# Minibinder edits against phosphoribosylglycinamide formyltransferase

The target was phosphoribosylglycinamide formyltransferase from Gammaproteobacteria.

Target sequence: MKISFLASHGGSSARAIIDAIRTDKLDAEIGVLITNNRDSNILQWCLDNDIEVHHISAKTHRGEDNADEAIQTVLRDANTDLVVCSGYMKKIGPATLRVYPYKILNIHPALLPKFGGIGMYGDHVHRAVLDAGEKESGATVHYVTDNIDEGPIIKQQIIAVDVDDTIESLRNKVQSCEAELYLSALQDILKDE

Starting binder: QILGLPLTPEVIDDMKDLYEVYKMDDGEPSRNLRELLAVFIKEYKAKATPEELLKEIIKRFGQ

This is the structural model for those sequences.
Amino acid sequence: MKISFLASHGGSSARAIIDAIRTDKLDAEIGVLITNNRDSNILQWCLDNDIEVHHISAKTHRGEDNADEAIQTVLRDANTDLVVCSGYMKKIGPATLRVYPYKILNIHPALLPKFGGIGMYGDHVHRAVLDAGEKESGATVHYVTDNIDEGPIIKQQIIAVDVDDTIESLRNKVQSCEAELYLSALQDILKDE
Amino acid sequence: QILGLPLTPEVIDDMKDLYEVYKMDDGEPSRNLRELLAVFIKEYKAKATPEELLKEIIKRFGQ
């Protein structure tokens, strides 16, 4: 199984998964990484770590529809079987979704279906959790569909929300579990092949 | 203030977040960014289109 990645910034889960493949902790092959952000840390990390990386955005391809077609083409040309989103800030387009139905994964820093959807990104999620007085938060690995954060759930990790948690402390707690959760979800998917 | 927005710390912080999304898209007004701008406009009852709001955000944080 060949895994390719989409990332917009640091790509921390993508880097952890690539390291797991390279150390034989995950029985998969590395495809390509695609970023929409020329200035991303993940782009430089890929160059430094011998990962084939492509910069594809609405700017590089003169529109979002053209960028979507380019993403789909790059993924197919790499013989990609599964796509992993790691902090990817763009909605997956219809050309890519059509080729990879139930083959695109994302991780969201909440216990979906709560705290998902438009506007629920980054620290906005943790602020909403704290403002709601929730006693639990966590992360969710799910399939990507045309509805943001509404695809089938693969795996979740629950994290306790302490009374004295801040946005920063909750973010750090949730982020600390994300790579392991994603790896566990991928291992489950690989077993079912 | 062309948009009639009070520049509270909450409004400013949310405008900064939209600017960061804009930068992560290579400085392009993507469909995702337009949706987020529309959410902001509705929440704060801003007197602006998404395009006018984005222009003001770029003017304010684009240095």

All structures and binding effects were computed, not measured.

Trial 1. Asp17Ser in helix 1 and Asp25Asn in the following loop scored below the starting design. Each removed a negative charge, but neither binder had a reliable placement on the target, so contacts could not explain the result.

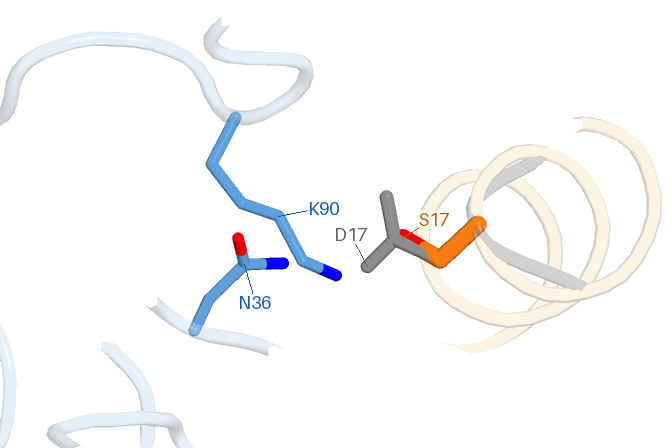
Asp17Ser near target Asn36 and Lys90, with the old binder overlaid on the new pose (old side chain gray, new orange, target residues blue). The close-ups each come from a single predicted structure, whose polar contacts are dashed; the text goes by what most predictions agree on, which may be fewer bonds.

Trial 2. Leu3Asn near the N-terminus, Asp17Ser, and Asn32Gln and Leu36Met in helix 2 gave a predicted loss. The binding mode remained uncertain, leaving the cause unknown.

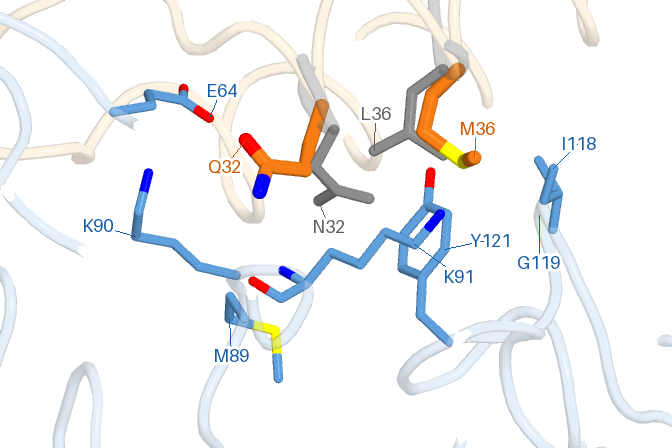
Asn32Gln and Leu36Met with target Met89, Lys90, Lys91 and Ile118.

Trial 3. With Leu18Trp in helix 1 and Asp26Thr in the loop, the binder was predicted to bind worse. Again no dependable interface formed, and the starting design remained the running best.

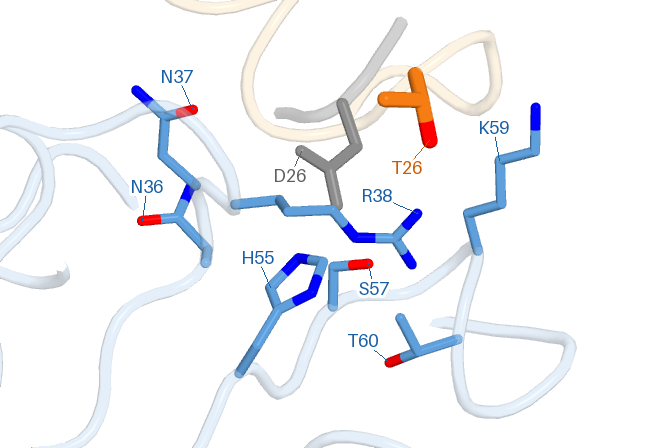
Asp26Thr with target Asn36, Arg38, His55 and Ser57.

Trial 4. Arg31Glu and Asn32Tyr in helix 2 produced a large predicted gain and were carried forward. A well-defined complex appeared, with Tyr32 against target Met89, Lys90, Lys91, Ile118 and Ile148. Its ring plausibly covered these hydrophobic side chains and lysine stems better than a small amide could. Glu31 made a backbone hydrogen bond to target Glu64, despite their like charges. Neither edit was tested alone.

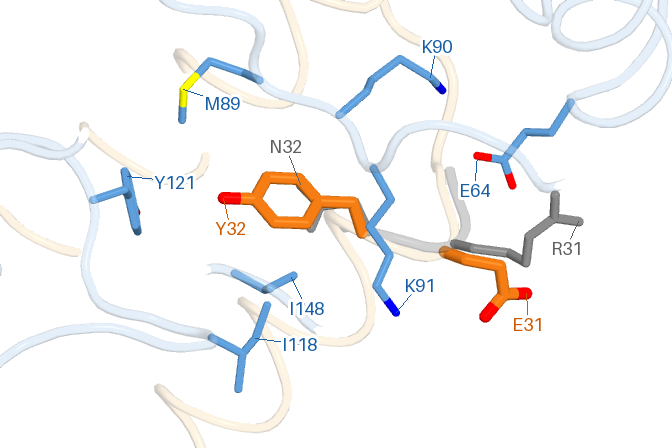
Asn32Tyr and Arg31Glu with target Glu64, Met89, Lys91, Ile118 and Ile148.

Trial 5. Asp17Ser and the loop edit Ser30Asp scored below the running best. Ser17 still touched target Tyr121 but lacked the aspartate's hydrogen bond to target His124. Asp30 gained a salt bridge to target Lys90 while approaching the negatively charged target Glu64. Binder Met24 also lost its backbone hydrogen bond to target Asn36, and Asp26 its packing on target His55 and Ser57. These costs may have outweighed the new bridge.

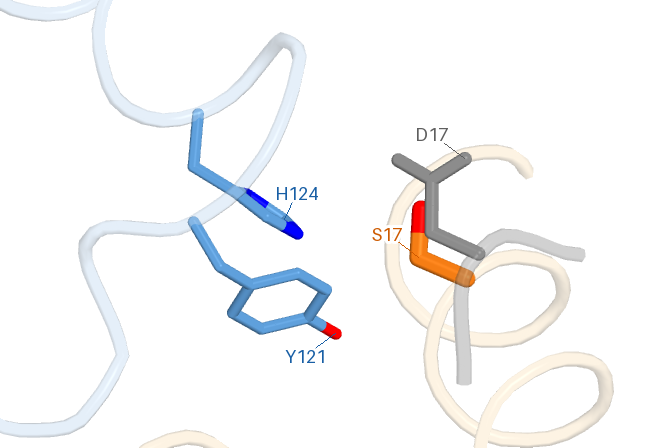
Asp17Ser with target Tyr121 and His124.

Trial 6. Glu28Ile in the loop and Leu36Arg in helix 2 were predicted to be highly damaging. Glu28 had only grazed target Lys59, whereas Leu36 had rested on target Ile118 and Tyr121. The variant had no reliable placement, perhaps because a long, charged arginine suited that patch poorly.

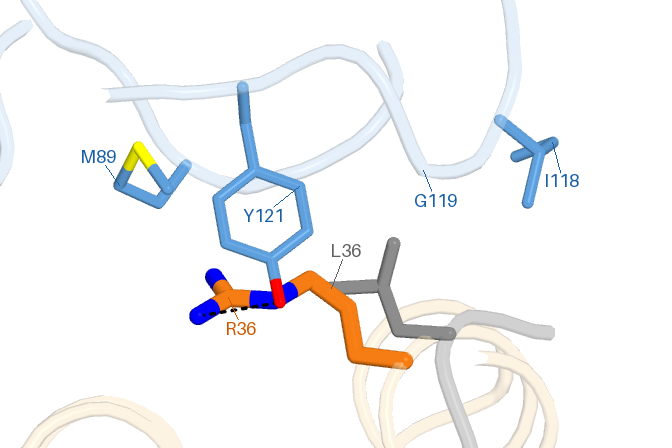
Leu36Arg with target Ile118, Gly119 and Tyr121.

Trial 7. A large predicted loss followed Asp14Glu and Met24Ala in helix 1, combined with Glu28Leu and Glu31Thr. Asp14 had formed a salt bridge with target Arg127, and Met24 had packed against target His9. Lengthening the acid and truncating the methionine could each have disturbed the fit, but the pose became too uncertain to tell.

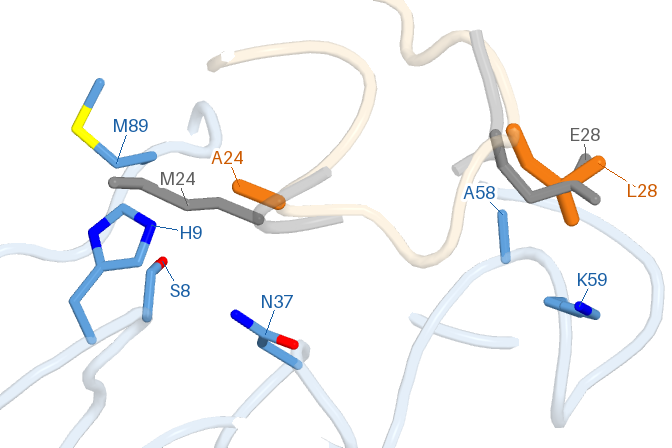
Met24Ala and Glu28Leu with target His9, Lys59 and Met89.

Trial 8. Asp25Asn and Leu36Asn scored far above the running best, and both were kept. Asn25 gave up a salt bridge to target Lys90 but still packed on it and hydrogen-bonded to target Asn36. The binder's new Asn36 left target Ile118, stayed against target Tyr121 and hydrogen-bonded to the backbone of target Gly119, suggesting that a short amide suited this site.

Elsewhere, binder Asp26 gained a backbone-to-backbone hydrogen bond with target Asn36, and Glu10 a salt bridge with target Arg127. Glu31 moved from target Glu64 to Lys91, probably easing repulsion.

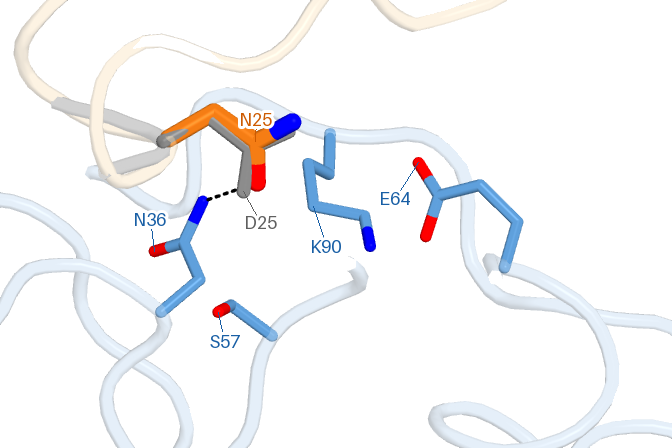
Asp25Asn with target Asn36, Ser57, Glu64 and Lys90.

Trial 9. The loop edits Pro6Glu and Ser30Asp were predicted to make binding much worse. Pro6 had made no lasting target contact, and Ser30 had only brushed target Glu64. These contacts did little to explain why the complex became poorly defined.

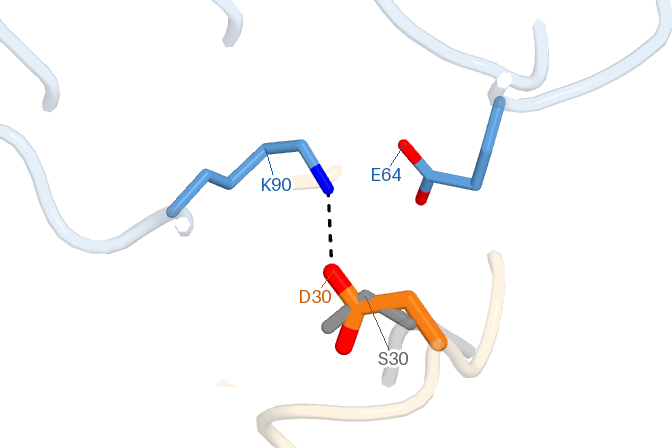
Ser30Asp with target Glu64 and Lys90.

Trial 10. Glu10Ile in helix 1, together with Asp14Glu, Asp26Gln and Tyr32Lys, scored far below the running best, with no dependable pose. Both acids paired with target Arg127 were altered, and the Tyr32 ring gave way to a positive charge beside two target lysines. Asp26 had hydrogen-bonded to target His55, Ser57 and the Arg38 backbone, a network that a longer, neutral glutamine might not reproduce. Any of these edits could have contributed.

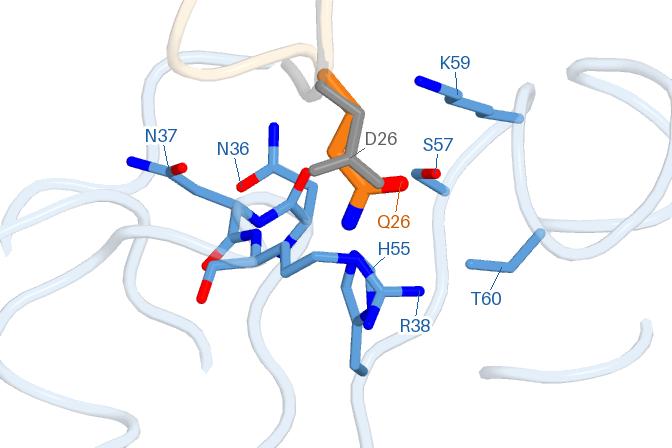
Asp26Gln, overlaid on the earlier pose, with target Arg38, His55, Ser57 and Lys59.

Trial 11. Asn25His and Glu31Tyr brought a large predicted loss. Rings replaced the amide bonded to target Asn36 and the acid lying against target Lys91. They may have crowded these polar sites, although the resulting placement was too uncertain to show it.

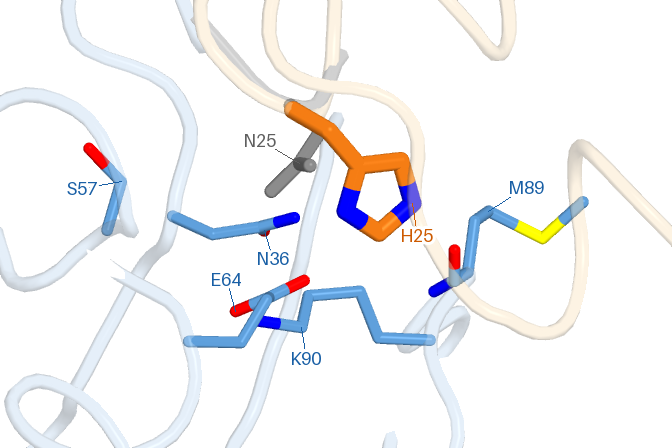
Asn25His, overlaid on the earlier pose, with target Asn36, Glu64 and Lys90.

Trial 12. Pro6Glu and Ser30Asp, joined by Ile12Glu and Val21Leu in helix 1, were predicted to be advantageous, and all four entered the running best. Val21 had touched only target Tyr121, whereas the longer Leu21 also reached target Met89. Asp30 formed a salt bridge with target Lys90, despite the nearby Glu64. Binder Asn25 added hydrogen bonds to both of those target residues, while Glu10 lost its salt bridge.

Glu6 and Glu12 made no persistent target contact. The contrast with trial 9 pointed to Ile12Glu, Val21Leu or both, with the added hydrophobic packing of Leu21 the more visible explanation.

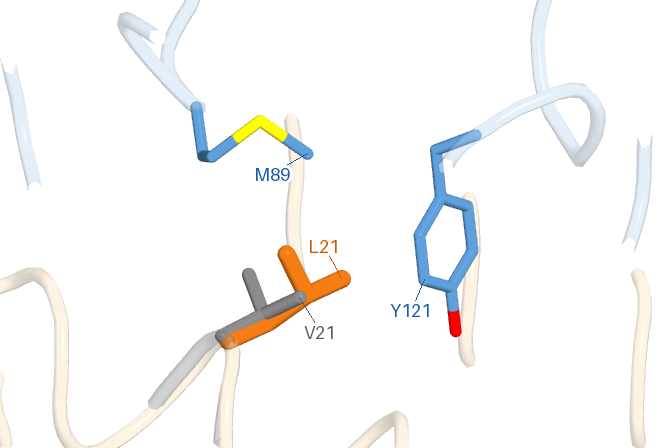
Val21Leu with target Met89 and Tyr121.

Trial 13. Leu21Val, Met24Gln, Asp30Ala and the helix 2 edit Val39Ile were predicted to bind much worse, and no reliable complex remained. Leu21 and Met24 had both packed on target Met89, so shortening one and making the other polar probably weakened that hydrophobic contact. Ala30 could not form a salt bridge, and Ile39 added bulk where valine had met target Ile118.

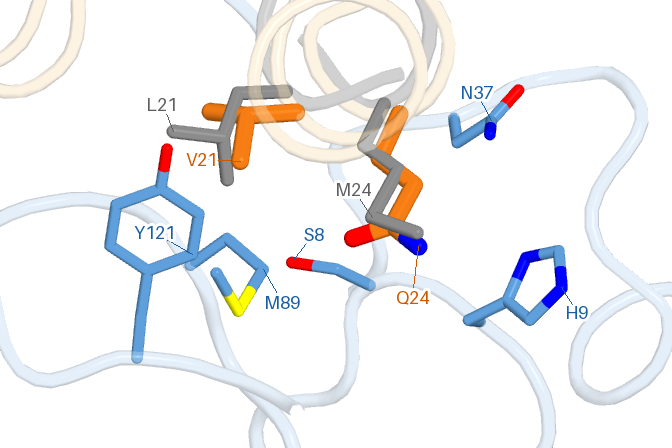
Met24Gln and Leu21Val with target His9, Met89 and Tyr121.

Trial 14. Asn25Thr, with Glu43Gln in helix 2, was predicted to be strongly damaging and left the pose uncertain. Glu43 had no regular target partner, but Asn25 had hydrogen-bonded to target Asn36, Glu64 and Lys90. A shorter, branched threonine probably could not serve as donor and acceptor across the same span.

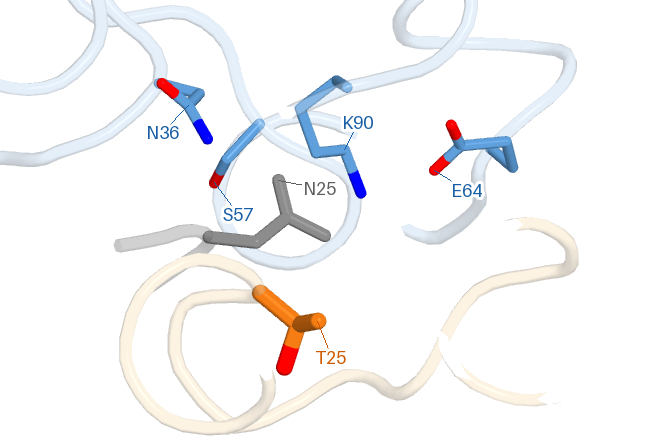
Asn25Thr with target Asn36, Glu64 and Lys90.

Trial 15. Met24Leu, Asp26Thr, Glu28Trp and Glu31Asp together gave a large predicted loss and no well-defined binding mode. Thr26 lacked the carboxylate suited to target His55 and Ser57, and the shorter Asp31 may have fallen short of target Lys91, glutamate's salt-bridge partner. Branching at position 24 or bulk at position 28, beside target Ala58 and Lys59, might also have interfered.

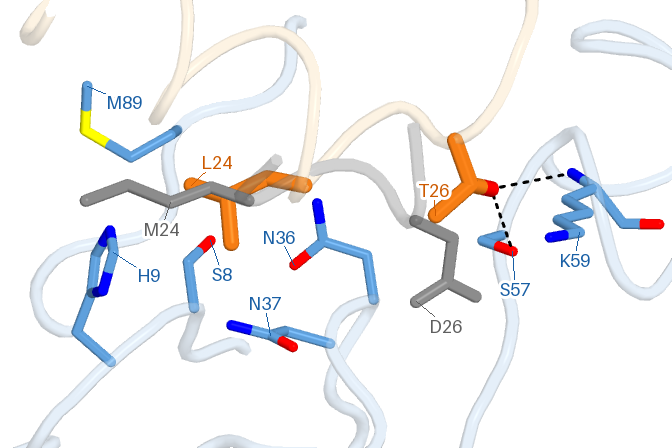
Asp26Thr and Met24Leu with target His9, Asn36, Ser57 and Met89.

Trial 16. Asp17Ser and Tyr32Asn scored far below the running best, although the binder kept a defined pose. Asn32 offered a hydrogen bond to the backbone of target Met89 in place of the ring's broad packing. Ser17 only grazed target Tyr121 and His124, and Asn25 lost its hydrogen bond to target Lys90. The smaller side chains apparently covered too little of the target.

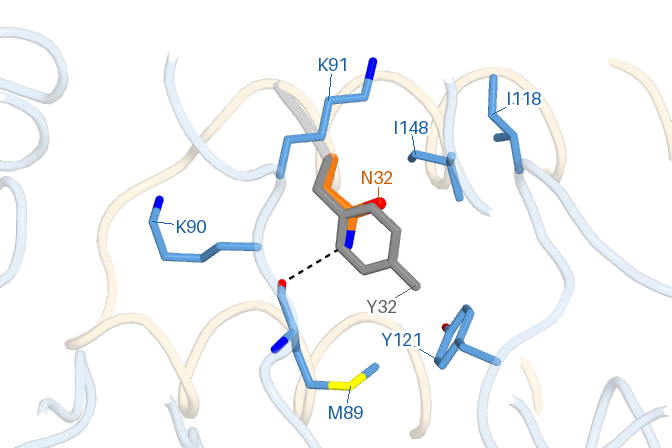
Tyr32Asn with target Met89, Lys90, Lys91, Ile118 and Ile148.

The best design overall came from trial 12 and was predicted to bind far better than the start. It carried Pro6Glu, Ile12Glu, Val21Leu, Asp25Asn, Ser30Asp, Arg31Glu, Asn32Tyr and Leu36Asn.

Final binder: QILGLELTPEVEDDMKDLYELYKMNDGEPDEYLRENLAVFIKEYKAKATPEELLKEIIKRFGQ

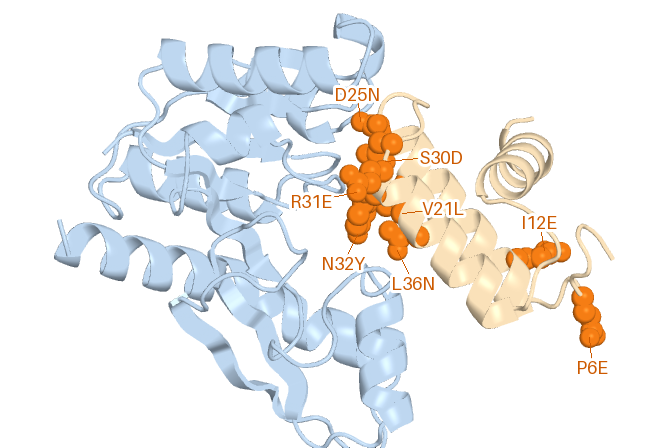
The final complex, with the target pale blue, the binder pale orange and side chains that differ from the start as orange spheres.

Because edits always came in groups, preferences at single positions were inferred. The predictions favored a hydrophobic center on target Met89, Ile118, Tyr121 and Ile148, supplied by an aromatic ring at binder position 32 and by Leu21, Met24 and Val39. Around it they favored short polar side chains: Asn25 between target Asn36, Glu64 and Lys90, Asp26 at target His55 and Ser57, Asp17 at target His124, and binder Asn36 at the target Gly119 backbone. Acids faced the target's positive charges, with Asp14 at Arg127, Glu31 and Glu35 at Lys91, and Asp30 at Lys90, though Asp30 accompanied a gain in only one combination.

The predictions argued against losing the ring at position 32, shortening Asp17, replacing Met24 or Asp26, and placing histidine or threonine at 25 or arginine at 36.